# Nanobody substitutions against a bacterial plasmid stabilization protein

Target, plasmid stabilization protein: MPKLIPSKKFLEDIEKVRSNVVLRKNIAKTLNQLETNPLHPGLHLERIVNDPTAWSVRIDRRYRLSFDPCKLLPAGNPDWSDTIFLLRVLDHDDLYKNPR

Starting nanobody: QVQLVESGGGVVQPGRSLRLSCAASGFGSFSFVTGWYRQAPGKQRELVASIDILEGTTNYADSVKGRFTISRDNSKNTMYLQMNSLKPEDTAVYYCATTVSVRSSRPSYWGQGTQVTVSS

The predicted pose of the binder on its target:
Amino acid sequence: MPKLIPSKKFLEDIEKVRSNVVLRKNIAKTLNQLETNPLHPGLHLERIVNDPTAWSVRIDRRYRLSFDPCKLLPAGNPDWSDTIFLLRVLDHDDLYKNPR
Amino acid sequence: QVQLVESGGGVVQPGRSLRLSCAASGFGSFSFVTGWYRQAPGKQRELVASIDILEGTTNYADSVKGRFTISRDNSKNTMYLQMNSLKPEDTAVYYCATTVSVRSSRPSYWGQGTQVTVSS
């Protein structure tokens, strides 16, 4: 299971949406899934091609979560036994413009 | 990876106040669930107060409700415990702690502790 360590910006993103109860619950669900089954197809795991190392997963229709794996396997996938740095929670368009 | 350092402990008279600080450094910051624990001599470590930023909740031990206030300043990577109306039974080593797992409220990183002594 990966260790999920939030960045300062990730925590600030959470604070900006604190009043959105539904989104907070979806973020918590997404983080739990990323921790327990990171290959679950509902995550819609994608590489962020404009960033050297970042990946994204889907929170809901509008929101995405980006992260940076500490270690990659030889095939280029994240090493899910290692640390995952949580970068951003932003709407889809904003995340791909500012993934860290 | 996270390094936690408490400060602000000391010896005070009953009825007085102290403010504890916990600074986080190293890779990342405080995680989603953070808290203060205390351990008196010969007793088990007990939760004093916690913050869960995903659920948006705080929790306090019954023995400190209305007297202690936990807070976080994520811009400074610092957590605080304001302790008012201190009693001799509050005497303990106080530890700050954080989780690294969203599934567990059990801490994975601990500070070294700061002594609080409330005595005449």

All structures and binding effects described here come from computational prediction, not from experiment.

## Round 1: p.Ser31Phe

Ser31, in the binder's CDR1 loop, grazes target Leu4 and Pro6. With phenylalanine there, computed binding is about the same, so the start remains the running best. The ring only brushes target Pro6 and Leu11, and contacts gained by binder Phe30 may be offset by losses elsewhere.

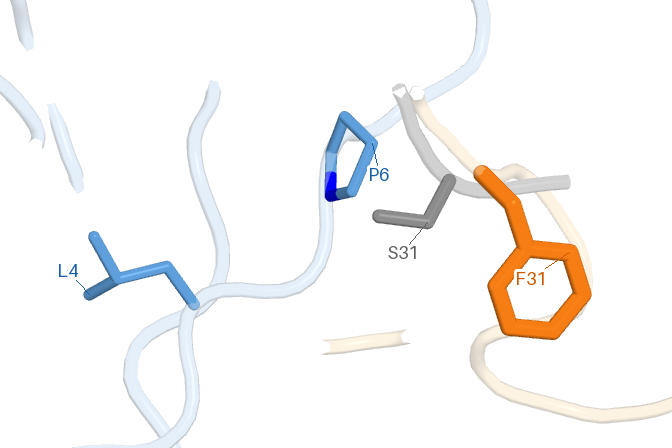
p.Ser31Phe beside target Leu4 and Pro6, with the old side chain gray, the new one orange and target residues blue. Only one of the repeated predictions is pictured each time, with dashes for its possible hydrogen bonds; the text follows the consensus of the predictions, so the two can differ.

## Round 2: p.Gly28Phe

Phenylalanine replaces CDR1 Gly28, which lightly contacts target Ile5 and Pro6. Predicted binding holds level, and glycine stays. The ring rests against target Ile5 and Phe85, but binder Phe27, Ile53 and Leu54 lose contacts, suggesting an even trade.

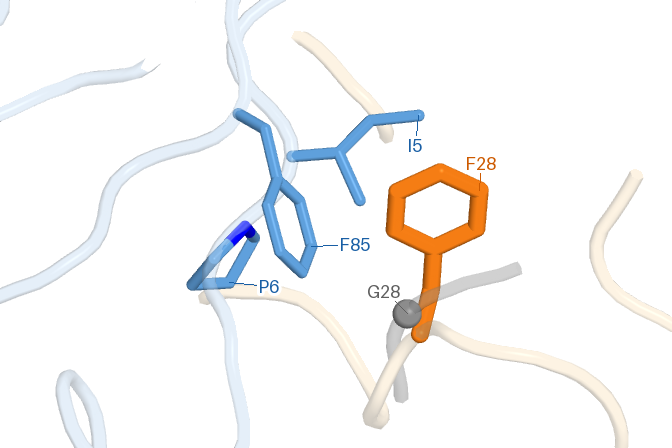
p.Gly28Phe with target Ile5, Pro6 and Phe85.

## Round 3: p.Glu55Tyr

CDR2 Glu55, whose backbone hydrogen-bonds to target Arg24, becomes tyrosine. The variant is expected to bind about equally well and is set aside. Tyrosine keeps that bond and reaches target Ala28, but lost hydrogen bonds from binder Leu54 and Ser75 may cancel the benefit.

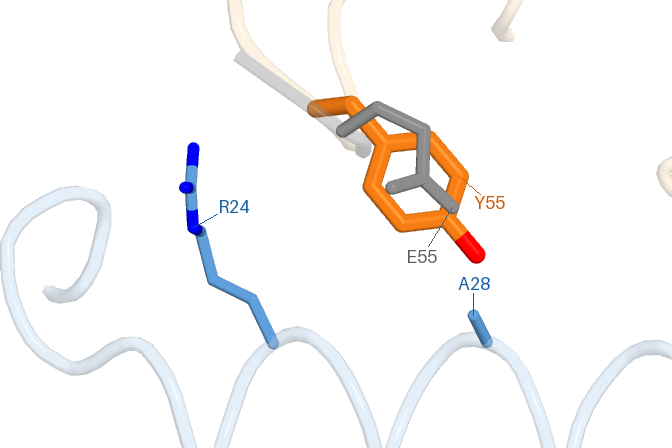
p.Glu55Tyr with target Arg24 and Ala28.

## Round 4: p.Gly56Asp

Aspartate replaces CDR2 Gly56, which skims target Arg18 and Arg24. Computed binding goes up, making this the running best. Asp56 lies against both arginines and forms a salt bridge with Arg18. Matching this positive patch with a negative charge probably outweighs the contacts lost by neighboring CDR2 residues.

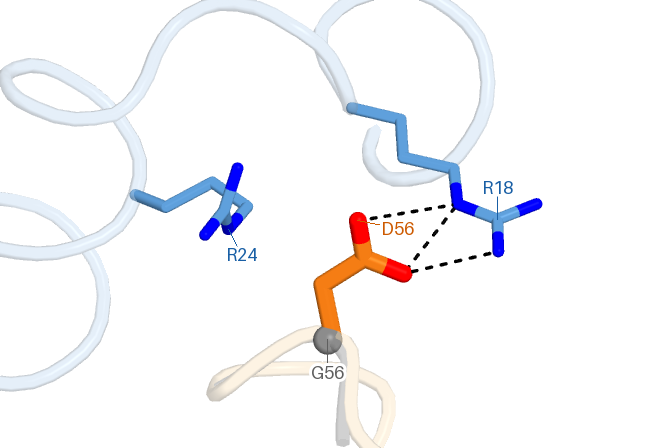
p.Gly56Asp with target Arg18 and Arg24.

## Round 5: p.Ser31Gly

CDR1 Ser31, in faint contact with target Leu4 and Pro6, is trimmed to glycine. The result is expected to be a stronger binder and is carried forward. No new contact explains this, as glycine merely grazes Pro6. Its small size or backbone freedom may help the loop settle.

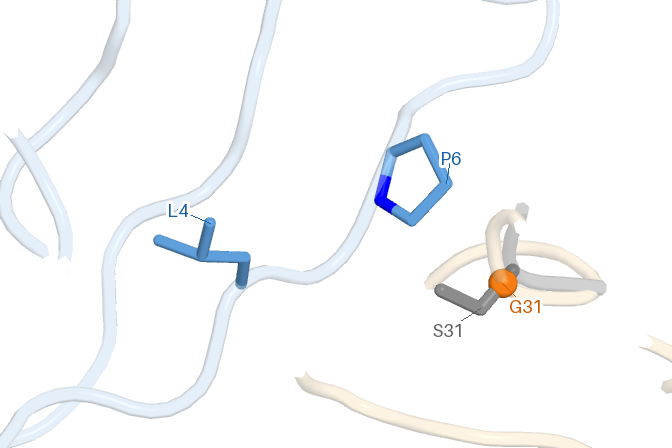
p.Ser31Gly with target Leu4 and Pro6.

## Round 6: p.Gly31Val

Binder Gly31, just brushing target Pro6, becomes valine. Computed binding goes down sharply, so glycine stays. Valine presses on Pro6, while binder Ser29 loses its backbone hydrogen bond with that proline. Bulk directed at Pro6 probably displaces the loop; the phenylalanine tolerated earlier hardly engaged it.

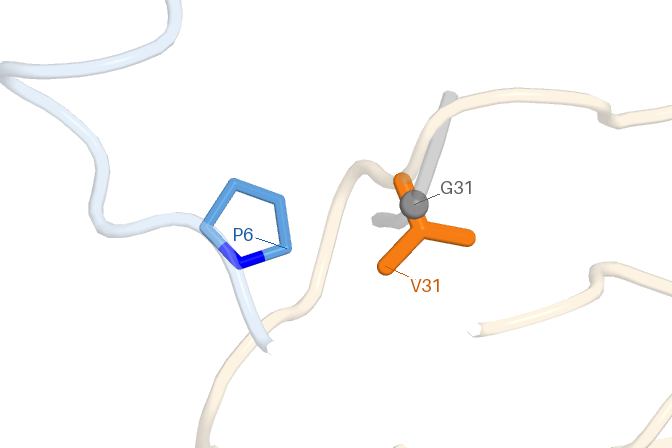
p.Gly31Val with target Pro6.

## Round 7: p.Phe30Leu and p.Ser101His

CDR1 Phe30, grazing target Pro6 and Leu11, becomes leucine, and CDR3 Ser101, hydrogen-bonded to target Glu35, becomes histidine. Computed binding goes up, and both substitutions join the running best.

Leu30 remains peripheral. His101 also bonds to Glu35, nestles against target Met1, Lys3 and Glu35, and hydrogen-bonds to the backbone of target Pro2. Binder Ser29 and Val102 gain contacts too. Histidine's longer polar reach plausibly helps, but neither substitution can be credited alone.

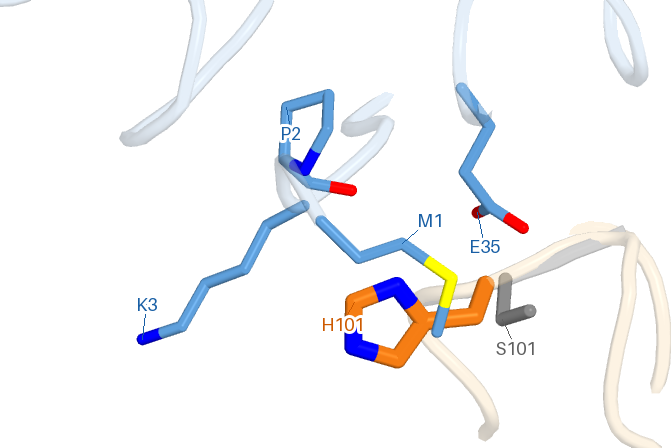
p.Ser101His with target Met1, Pro2, Lys3 and Glu35.

## Round 8: p.Arg103His

Histidine replaces CDR3 Arg103, which lies along a target helix at Asn32, Glu35 and Thr36. Predicted binding hardly moves, and arginine is retained. Histidine keeps the backbone bond to Glu35 and exchanges the Asn32 and Thr36 contacts for contact with target Met1 and a side-chain bond to Glu35, apparently of similar value.

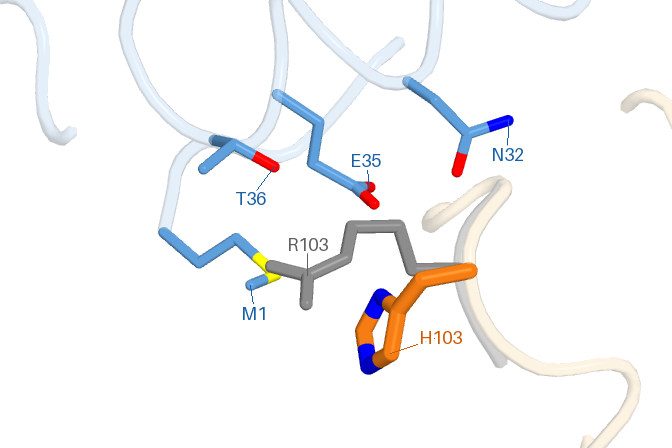
p.Arg103His with target Met1, Asn32, Glu35 and Thr36.

## Round 9: p.Phe32Glu

CDR1 Phe32, seated among target Pro6, Phe10, Leu31 and Leu86, becomes glutamate. This is expected to be a much weaker binder and is dropped. Glutamate finds no lasting contact, and binder Ser29 loses its backbone bond with Pro6. The nonpolar patch likely offers a charged group nothing to replace its surrounding water.

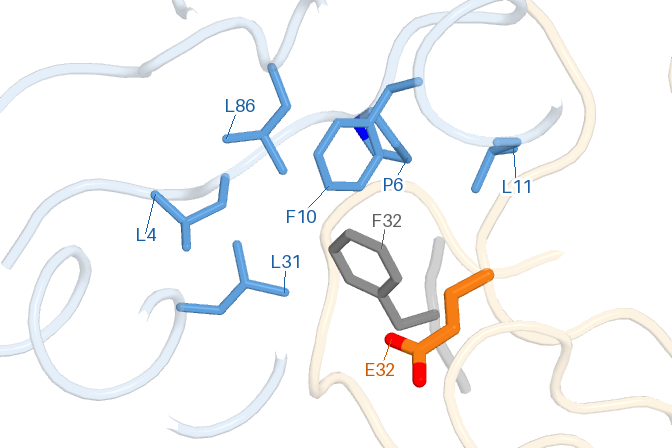
p.Phe32Glu with target Pro6, Phe10, Leu31 and Leu86.

## Round 10: p.Ser29Asp and p.Tyr109Phe

CDR1 Ser29, hydrogen-bonded to the target backbone at Pro6 and Lys8, becomes aspartate. CDR3 Tyr109, bonded to target Lys3, becomes phenylalanine. Computed binding falls steeply, and neither is kept.

Asp29 leans on target Lys8 and Leu11 but lacks serine's side-chain bond to Pro6, while Phe109 loses Lys3. Each substitution removes a hydrogen-bonding hydroxyl, so either could be responsible.

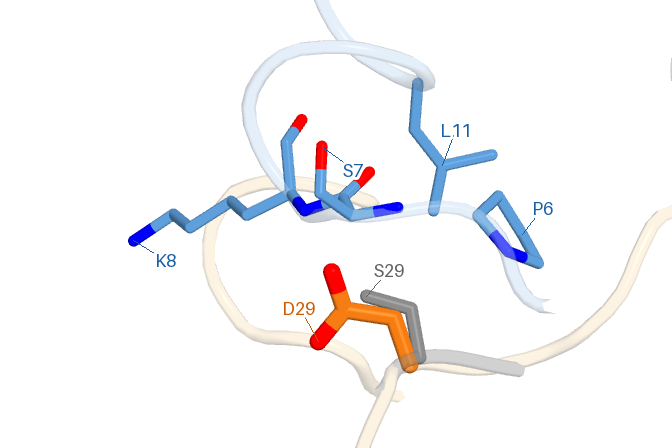
p.Ser29Asp with target Pro6, Ser7, Lys8 and Leu11.

## Round 11: p.Asp56Gly and p.Ser105Gly

Glycine replaces both CDR2 Asp56, salt-bridged to target Arg18, and CDR3 Ser105, which has no consistent target partner. The variant is expected to be a weaker binder, so the running best stands. Gly56 only skims target Arg24, and Gly105 remains unengaged. The missing salt bridge is the likely cause, though this pair cannot establish it.

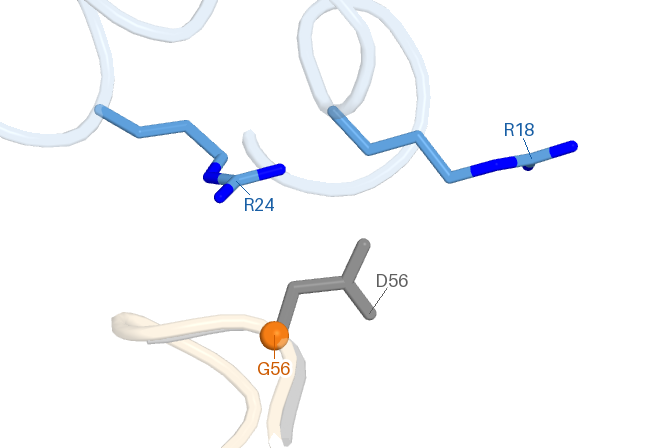
p.Asp56Gly with target Arg18 and Arg24.

## Round 12: p.Leu54Asp

CDR2 Leu54 rests on target Leu31 and bonds through its backbone to target Arg24. With aspartate there, computed binding goes far down, and leucine stays. The variant cannot be placed reliably on the target, so its contacts are unknown. A charge beside nonpolar Leu31 is a plausible problem.

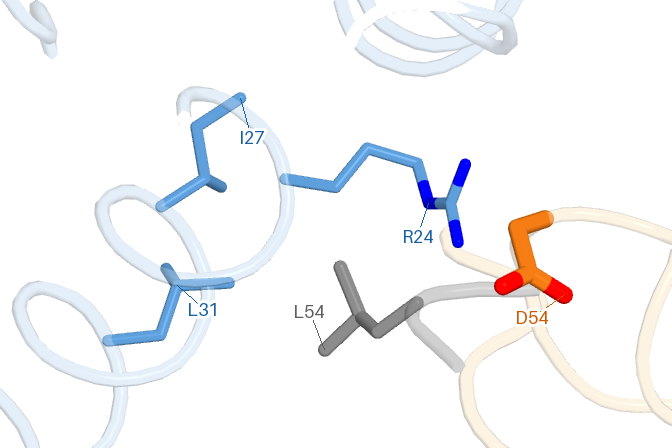
p.Leu54Asp overlaid on the earlier design's pose, with target Arg24, Ile27 and Leu31.

## Round 13: p.Arg103Lys

CDR3 Arg103, contacting target Asn32, Glu35 and Thr36, becomes lysine. Computed binding is essentially unchanged, and arginine remains. Lysine preserves the Asn32 contact and the hydrogen bonds to Glu35 and Thr36. As with histidine, the backbone bond survives, which may explain this position's tolerance.

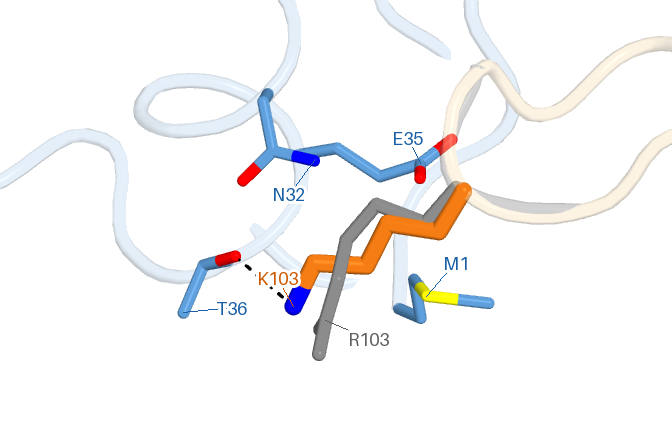
p.Arg103Lys with target Met1, Asn32, Glu35 and Thr36.

## Round 14: p.Phe27Gly

CDR1 Phe27 covers target Ile5, Cys70 and Phe85. Changing it to glycine is expected to give a weaker binder, so the ring stays. Glycine retains only a faint contact with Phe85, and binder Val102 and Arg103 also lose contacts. Uncovering this hydrophobic surface probably accounts for the decline.

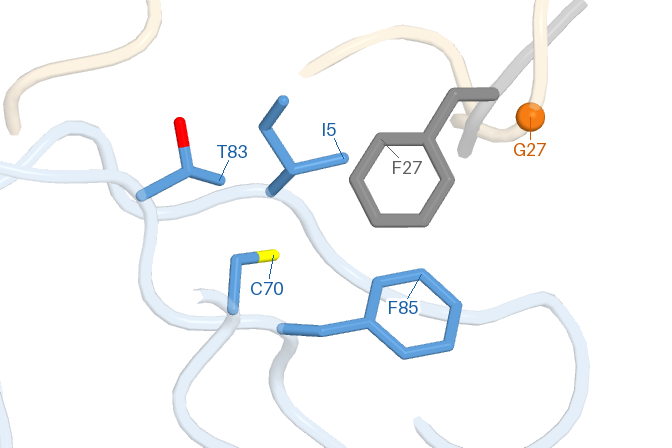
p.Phe27Gly with target Ile5, Cys70, Thr83 and Phe85.

## Round 15: p.Leu54Gln and p.Val100Trp

CDR2 Leu54, contacting target Arg24 and Leu31, becomes glutamine. CDR3 Val100, which sits against target Lys3 and Ile5 and pairs backbones with Leu4, becomes tryptophan. Computed binding drops heavily, and both are discarded.

Gln54 exchanges its partners for target Ala28. Trp100 stays on the target strand, but binder Ser29 and Tyr109 lose hydrogen bonds. Polarity at 54, crowding at 100 or both may be to blame.

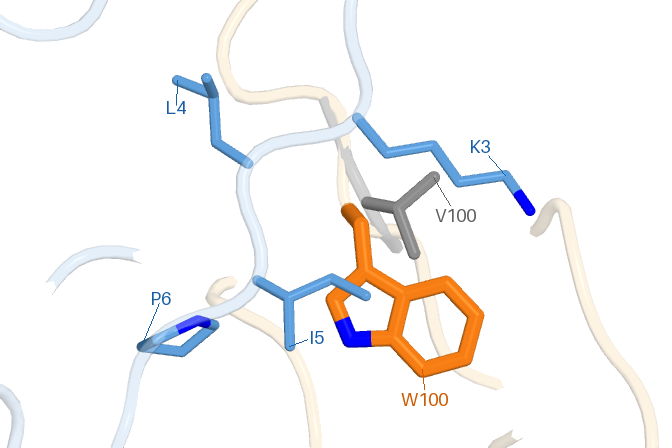
p.Val100Trp with target Lys3, Leu4, Ile5 and Pro6.

## Round 16: p.Asp56Gly

CDR2 Asp56, the partner of target Arg18, now reverts to glycine alone. A much weaker binder is expected, and aspartate is kept. The salt bridge disappears, as does binder Ser29's bond to target Lys8, supporting a role for the charge pair. Round 11's milder loss suggests some compensation from p.Ser105Gly, though that position makes no contact to explain it.

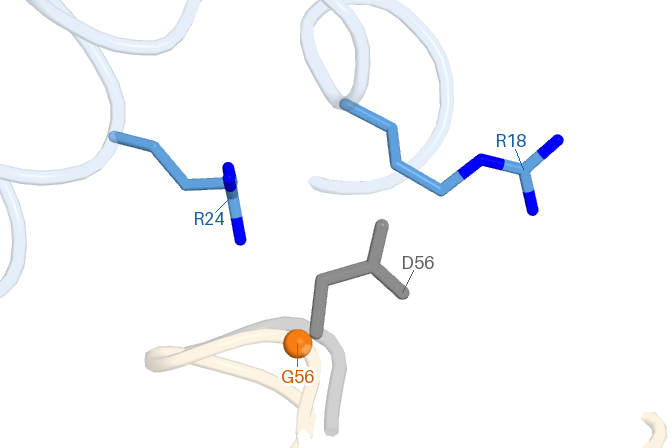
p.Asp56Gly with target Arg18 and Arg24.

## Round 17: p.Gly31Glu

Glutamate replaces CDR1 Gly31, which lightly meets target Pro6. Computed binding goes down greatly, leaving glycine in place. Like valine, glutamate presses against Pro6 while binder Ser29 loses its backbone bond there and binder Phe27 loses target Cys70. The same pattern from such different side chains points to crowding more than charge.

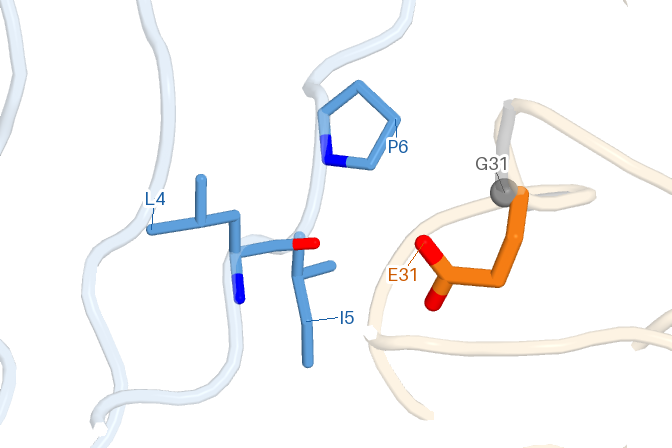
p.Gly31Glu with target Leu4, Ile5 and Pro6.

## Round 18: p.Val100Ile and p.His101Ser

In CDR3, Val100, lying along target Lys3 to Ile5, becomes isoleucine. His101, spanning the target's N-terminus and Glu35, reverts to serine. The variant is expected to be a far weaker binder and is not kept.

Ile100 contacts only Lys3, losing the backbone pairing with target Leu4, and Ser101 holds only Glu35. The loop seems to loosen from the strand, although the substitutions' separate shares are unknown.

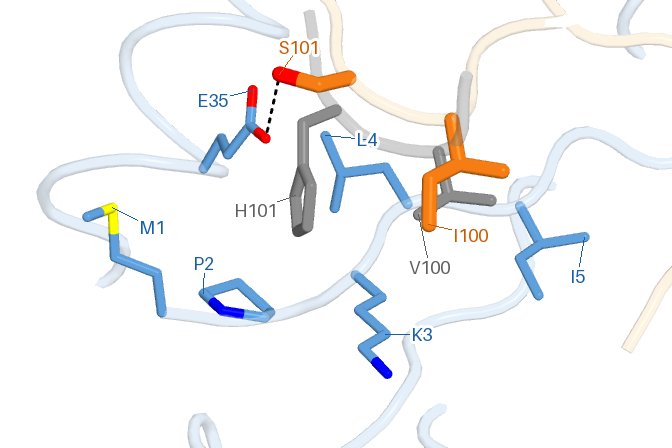
p.Val100Ile and p.His101Ser with target Met1 through Ile5 and Glu35.

## The overall best design

The round 7 design ranks highest. It carries p.Phe30Leu, p.Ser31Gly, p.Gly56Asp and p.Ser101His, has a confidently modelled interface, and is expected to be a much stronger binder than the start.

Final nanobody: QVQLVESGGGVVQPGRSLRLSCAASGFGSLGFVTGWYRQAPGKQRELVASIDILEDTTNYADSVKGRFTISRDNSKNTMYLQMNSLKPEDTAVYYCATTVHVRSSRPSYWGQGTQVTVSS

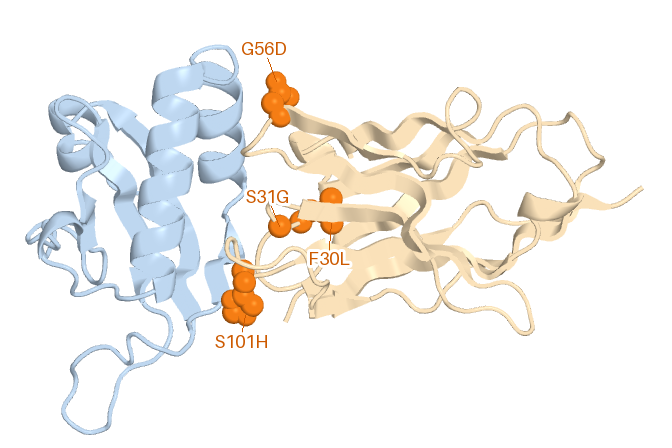
The final complex, with the target pale blue, the binder pale orange and side chains differing from the start as orange spheres.

## What this target wants from a binder

The predictions favor hydrophobic binder residues on the target's nonpolar patches: Phe32 against Pro6, Phe10, Leu31 and Leu86, Phe27 against Ile5, Cys70 and Phe85, and Leu54 against Leu31. They also favor aspartate at binder position 56, facing target Arg18, and glycine at 31, beside target Pro6.

Paired substitutions give less direct support for the hydrogen bonds that binder Ser29, Val100, His101 and Tyr109 make along the target's N-terminal segment. Binder position 103 accepts arginine, lysine or histidine, while aromatic rings at 28 or 55 bring no predicted gain.

To preserve computed binding, avoid acidic residues at 32 and 54, glycine at 27 and 56, and side chains at 31 that push against target Pro6.